User: What is the target?

Reply: An ABM domain-containing protein from Streptomycetaceae, possibly a single domain of it.

User: Here is its sequence: MRFTVINTFTLKNPADARDFEERFLTHVQWMRSRPGFVAHQAVRATEQPEVYVNFGWWEKPEDFQAVLASDTFKEHAEEFHKIVDVVADPSMGVLRLDSAAAQEGDHLVVEFFTDNDPGAYRRYAEADGFVAADVAKSLFARPGGFTALTRWRSAEQAAAARAAFVERAVPARPIAGNRAELTPAG

The starting minibinder is: SKEGLEYELRFLRRSFPYAEEKVKELRRLRKRGGEEYEEEEEIYRMILKMLKSAIESLEAYIRRR

Backbone model:
Amino acid sequence: MRFTVINTFTLKNPADARDFEERFLTHVQWMRSRPGFVAHQAVRATEQPEVYVNFGWWEKPEDFQAVLASDTFKEHAEEFHKIVDVVADPSMGVLRLDSAAAQEGDHLVVEFFTDNDPGAYRRYAEADGFVAADVAKSLFARPGGFTALTRWRSAEQAAAARAAFVERAVPARPIAGNRAELTPAG
Amino acid sequence: SKEGLEYELRFLRRSFPYAEEKVKELRRLRKRGGEEYEEEEEIYRMILKMLKSAIESLEAYIRRR
Repeated sequence: MRFTVINTFTLKNPADARDFEERFLTHVQWMRSRPGFVAHQAVRATEQPEVYVNFGWWEKPEDFQAVLASDTFKEHAEEFHKIVDVVADPSMGVLRLDSAAAQEGDHLVVEFFTDNDPGAYRRYAEADGFVAADVAKSLFARPGGFTALTRWRSAEQAAAARAAFVERAVPARPIAGNRAELTPAG
Repeated sequence: SKEGLEYELRFLRRSFPYAEEKVKELRRLRKRGGEEYEEEEEIYRMILKMLKSAIESLEAYIRRR
């Protein structure tokens, strides 16, 4: 299981999207060099383009504790808060599925559900077009809540396979990340 | 902004007692014969340490801004 930090960023002004993405890339370049950093994947919601979500995977909570304690993190956070609202959801990874190598043009979906078995996601491995999934359990921000990042060959395949217990699905496109580098074929 | 950091601090402060109650709950379950609860209990103990450290560090940072 991996410590999973899920941050949702909502632009205060849509005109700041490029500025946010530049600040985010600087932040992530720094994060990638921190002890215990594993990978991340940031996405932009296609139906709510003011919304970004980042999944950050860490080896242990104590590695991220060192990040939170640093002045660098706080300096980056101060700059983010000027142009976005930030909602953090520290979580624990409970399921990872890898069925195919990631490709350009893949479609991503951020999926939310509560009070259910994350193992039910294993059925996606049998669905046409499924590429990968990461499911995390909220540790304290959303009691009983789960968040998944799912990757598909197309939006149509994702919608056709979507499990009935998924309460909210947010179609998205990748903007930055190295999650694909961790898949067996990627 | 100082307002955004203060929002983060309130979030951390609200989260700490939730994690404390989780440790107590998991400890009770572990003592009733569930060795499987030990790993989850350990995770929440590590989360408590993380939250405490983050709260103290953020308080100090805000004070000097």

Where does it sit?

Reply: Its two helices cover the target's helical stretch from Pro61 to Lys82, neighbouring strands, and the loop around Phe140. All structures and outcomes here are computed predictions, untested by experiment.

User: Take L51I+S57W, in binder helix 2. Leu51 grazes target Phe140; Ser57 hydrogen-bonds to target Lys74 and the Ala69 backbone. Would this variant bind less well than the starting design, our incumbent?

Reply: Yes, far less well, by prediction. Ile51 meets Phe140, while Trp57 lies against target Lys74, Ala77, Glu78 and His81. The binder shifts and helix 1 loses contacts, possibly displaced by the indole.

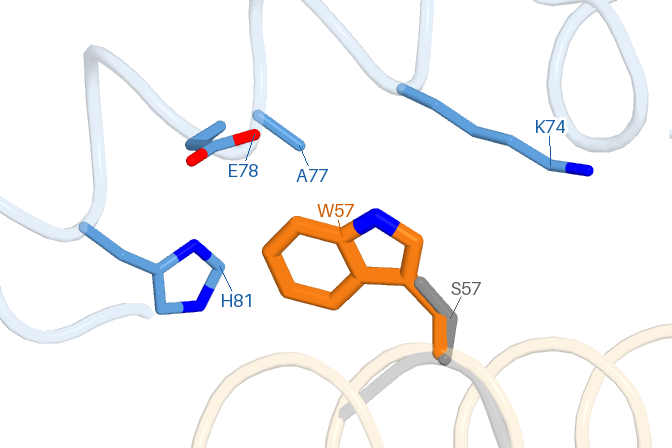
S57W near target Lys74, Ala77, Glu78 and His81, with the old binder overlaid on the new pose, the old side chain gray, the new orange and target residues blue. The close-ups each come from a single predicted structure, whose polar contacts are dashed; the text goes by what most predictions agree on, which may be fewer bonds.

User: In G4F+K49S, binder Gly4 and Lys49 only brush target His81 and Gln65, respectively. True or false: the variant no longer binds as well as the incumbent.

Reply: True, predicted binding is much weaker. Ser49 changes little. Phe4 reaches target Ala77 and His81, but binder Glu8 loses His81 and binder Ser1 loses its backbone bond to target Glu78, suggesting crowding.

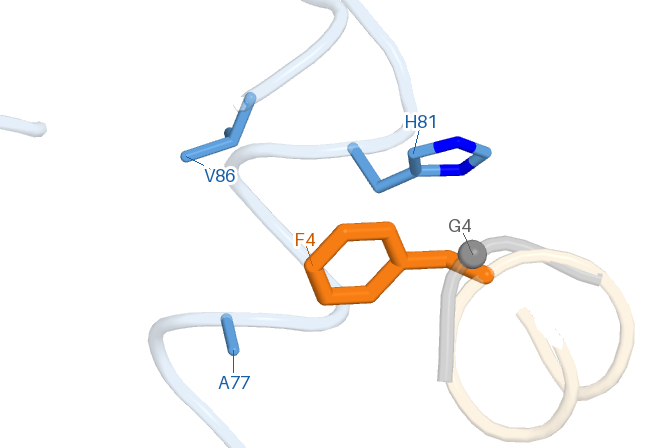
G4F with target Ala77, His81 and Val86.

User: Binder Leu5 rests on target Glu78, and Arg64 forms a salt bridge with target Asp71. Is L5F+R64K a gain in affinity?

Reply: No, predicted affinity drops sharply. Phe5 adds target Ala77 and His81, but binder Ser1's backbone bond goes. Lys64 keeps the charge without holding Asp71, perhaps because it lacks arginine's reach.

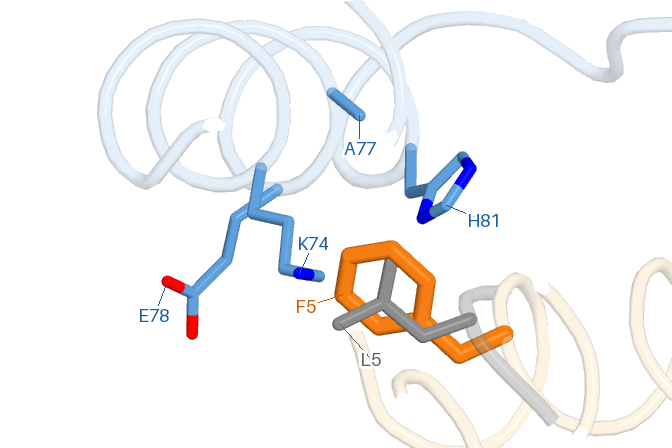
L5F with target Lys74, Ala77, Glu78 and His81.

User: Binder Ser15, in helix 1, touches target Phe140. Would binding be better or worse after S15I+R64F, which also replaces the Asp71 partner?

Reply: Far worse, in the prediction, with no reliable placement of the binder. Phenylalanine cannot form the salt bridge, and isoleucine may crowd Phe140, but their effects cannot be separated.

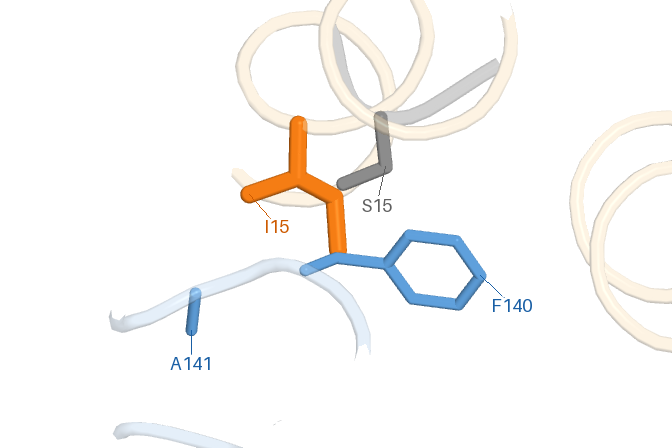
S15I with target Phe140 and Ala141.

User: Binder Glu8 hydrogen-bonds to target His81, and Tyr18 lies against target Phe140 and Pro143. Estimate whether E8A+Y18M improves, impairs or maintains binding.

Reply: It likely impairs it severely, and the modelled position is uncertain. Alanine may be too short for His81, and methionine lacks a flat ring to set against the loop.

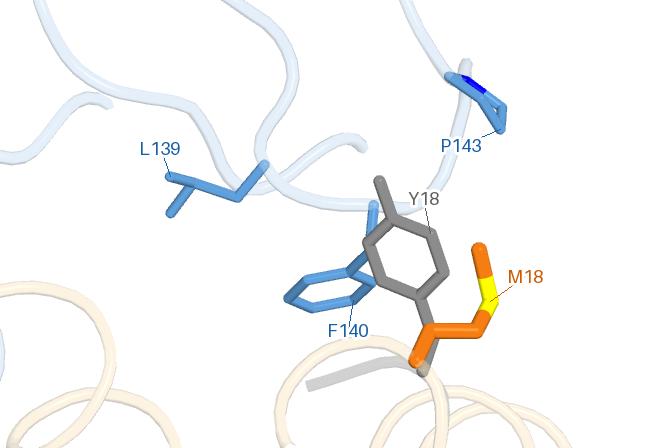
Y18M with target Leu139, Phe140 and Pro143.

User: Binder Met50 nestles among target Phe3, Gln65 and Leu68, and Arg64 pairs with Asp71. Would M50I+R64L bind less well than the incumbent?

Reply: Yes, it is predicted to bind far less well. Ile50 touches target Pro61 and Gln65 but misses Phe3 and Leu68, and Leu64 finds no lasting partner. Branching beside the backbone may fit this hydrophobic patch poorly.

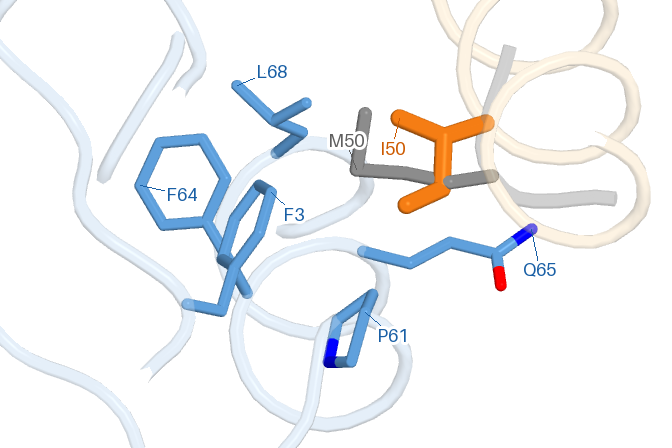
M50I with target Phe3, Pro61, Gln65 and Leu68.

User: Binder Phe11 contacts target Phe140 and Ala141, and Ile43 contacts target Met92. True or false: F11L+I43V weakens binding.

Reply: True, and the predicted loss is large. Val43 keeps Met92, whereas Leu11 has no consistent contact, which points tentatively to the missing ring.

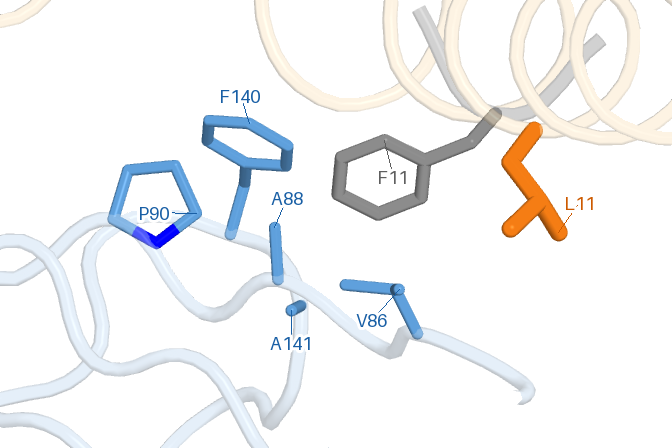
F11L with target Ala88, Phe140 and Ala141.

User: Binder Ser15 adjoins Phe140, and Ile47 sits among target Phe3, Pro61, Leu139 and Phe140. Does S15V+I47R raise affinity?

Reply: No, predicted affinity falls steeply, and no trustworthy arrangement emerges. Burying arginine's charge among those nonpolar residues is probably costly, though valine may contribute.

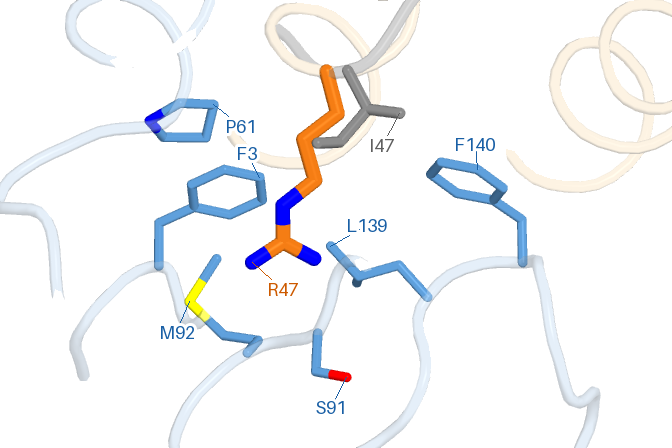
I47R overlaid on the earlier design's pose, with target Phe3, Pro61, Leu139 and Phe140.

User: S15D+I47A changes those same Phe140 neighbours. Better or worse?

Reply: Much worse, as modelled. Both new residues touch Phe140, but Ala47 loses Phe3, Pro61 and Leu139, and binder Phe11 leaves the loop. Alanine probably underfills the hollow, while aspartate brings charge to a greasy surface.

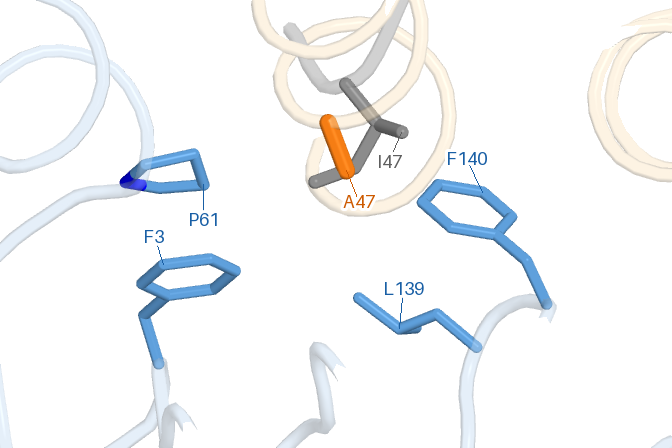
I47A with target Phe3, Pro61, Leu139 and Phe140.

User: Binder Gly4 skims target His81, and Ser53 touches target Gln65. Estimate the effect of G4Y+S53Q.

Reply: It likely impairs binding. Gln53 keeps Gln65, and Tyr4 contacts target Ala77 and hydrogen-bonds to His81. As with Phe4, however, binder Ser1 and Glu8 lose their bonds, so a ring here may cost more than it adds.

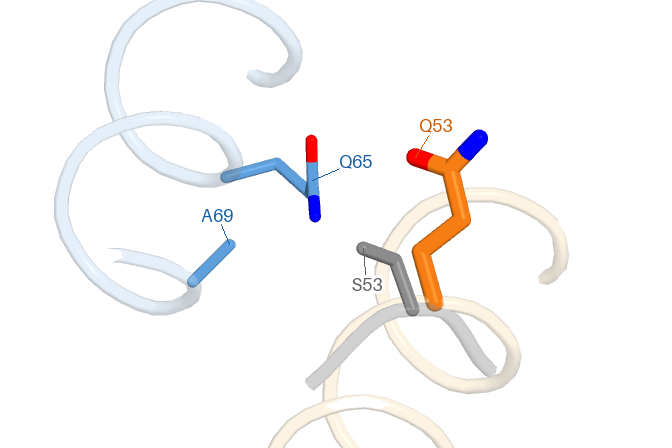
S53Q with target Gln65 and Ala69.

User: In helix 1, Glu8 bonds to target His81, while Leu12 has no regular partner. Would E8M+L12W bind less well than the incumbent?

Reply: No, it is predicted to bind better and becomes the incumbent. Met8 lies against target Phe73, Ala77 and His81, Trp12 reaches target Leu68, and binder Phe11 gains target Ala88. The pair's added nonpolar contact plausibly outweighs the lost hydrogen bonds from Glu8 to His81 and from binder Tyr61 to target Glu78.

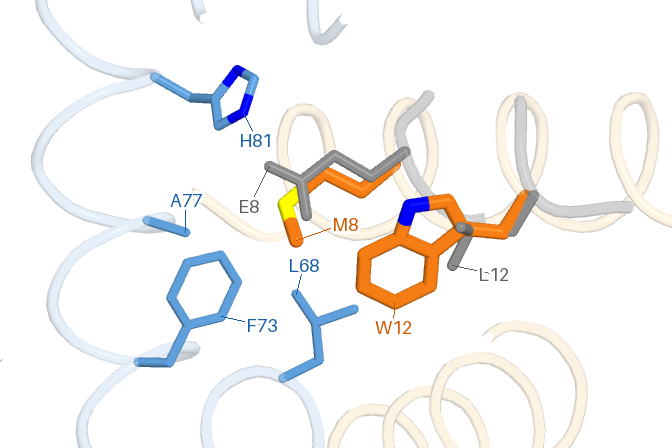
E8M+L12W with target Leu68, Phe73, Ala77 and His81.

User: In that incumbent, Met46 touches target Pro61 and Glu62, and Met50 touches target Phe3, Gln65 and Leu68. True or false: adding M46R+M50L weakens binding.

Reply: False; predicted binding improves, and both edits carry forward. Arg46 keeps Pro61 and forms a salt bridge with Glu62. Leu50 keeps methionine's neighbours and adds Pro61, although binder Met8 loses Phe73. Either the charge pairing or the fit of leucine, which branches farther out than isoleucine, could be responsible.

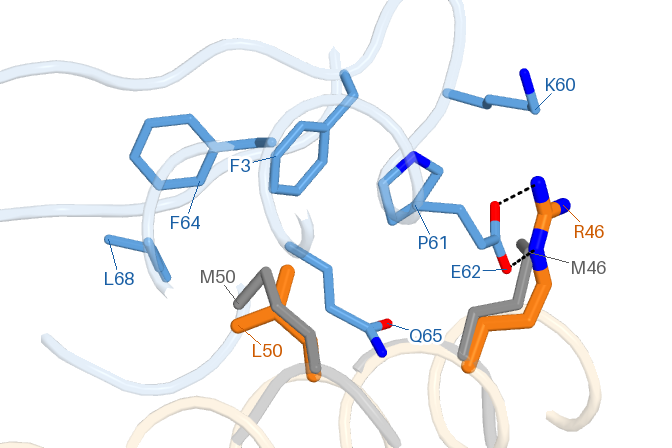
M46R+M50L with target Phe3, Pro61, Glu62, Gln65 and Leu68.

User: Binder Tyr7 leans on target His81, and Glu25 makes no persistent contact. Does Y7R+E25M gain affinity?

Reply: No, predicted affinity is about unchanged, so the incumbent stays. Arg7 gives up His81 and approaches the like-charged target Lys12, Met25 stays unengaged, and binder Trp12 gains target Pro90. Tyr7 therefore seems dispensable.

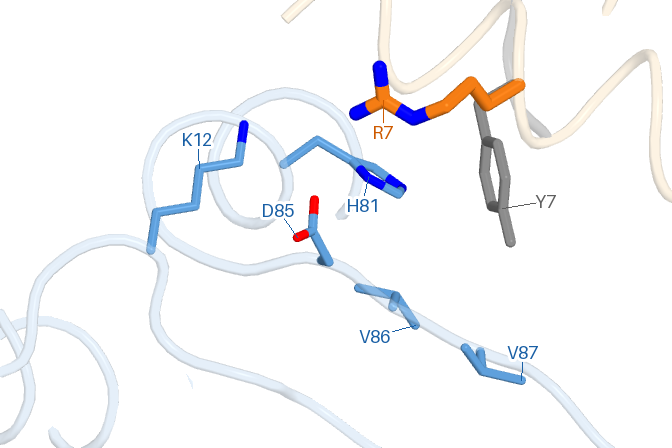
Y7R with target Lys12, His81 and Asp85.

User: Binder Ser57 touches target Ala69 and bonds to Lys74, while Arg64 still pairs with Asp71. Better or worse after S57W+R64Y?

Reply: Far worse, according to the prediction, which cannot place the binder dependably. Tryptophan may again be too bulky, and tyrosine forfeits the salt bridge.

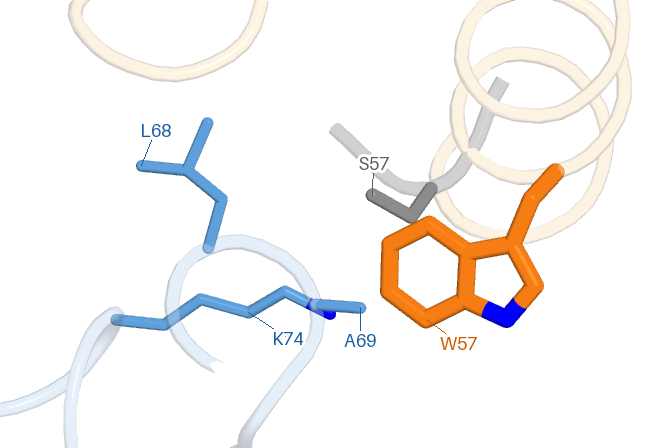
S57W with target Leu68, Ala69 and Lys74.

User: Binder Phe11 contacts target Ala88, Phe140 and Ala141, and Ser15 contacts Phe140. Estimate the effect of F11H+S15G.

Reply: It likely maintains binding, and the incumbent stands. His11 hydrogen-bonds to the Ala88 backbone, and Gly15 only grazes Phe140. That bond, which leucine's side chain could not make, may offset the lost packing.

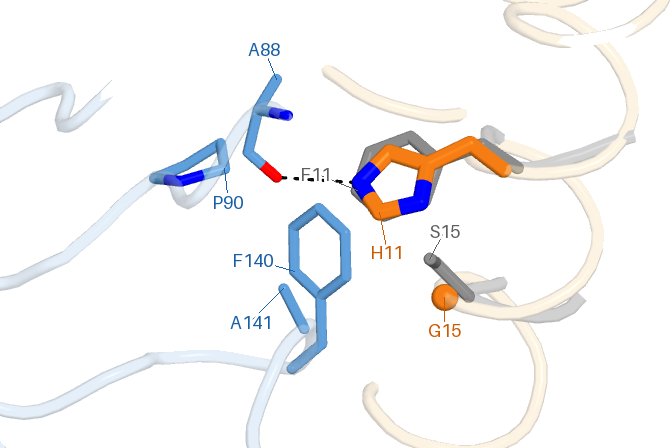
F11H+S15G with target Ala88, Pro90, Phe140 and Ala141.

User: Which design is best overall?

Reply: The one carrying E8M+L12W+M46R+M50L. It has a confidently modelled interface and is predicted to bind far better than the start.

Its sequence is: SKEGLEYMLRFWRRSFPYAEEKVKELRRLRKRGGEEYEEEEEIYRRILKLLKSAIESLEAYIRRR

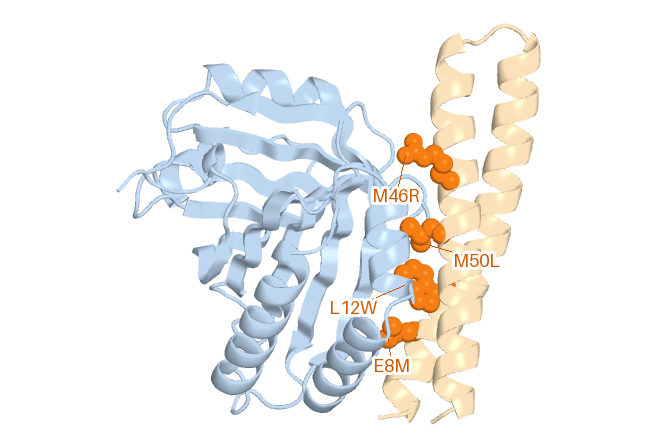
The final complex, with the target pale blue, the binder pale orange and side chains that differ from the start as orange spheres.

User: So what does this target want from a binder?

Reply: The predictions favor a well-fitted hydrophobic centre, though paired edits leave individual credit uncertain. Binder Ile47 and Leu50 cover target Phe3 and Pro61, Trp12 spans target Leu68 and Phe140, and Met8 meets target Ala77 and His81. Binder Tyr18 and Phe11 put rings against the Phe140 loop, with histidine apparently tolerated at 11.

Around that centre, they favor complementary charges and hydrogen bonds: binder Arg46 with target Glu62, Arg64 with Asp71, and a small Ser57 with Lys74. Binder position 15 seems to need a small residue, serine or glycine.

They disfavor aromatic bulk at binder positions 4, 5 and 57, arginine or alanine at 47, isoleucine at 50, and replacing Arg64. Extra bulk seems useful only where it reaches the target without dislodging its neighbours.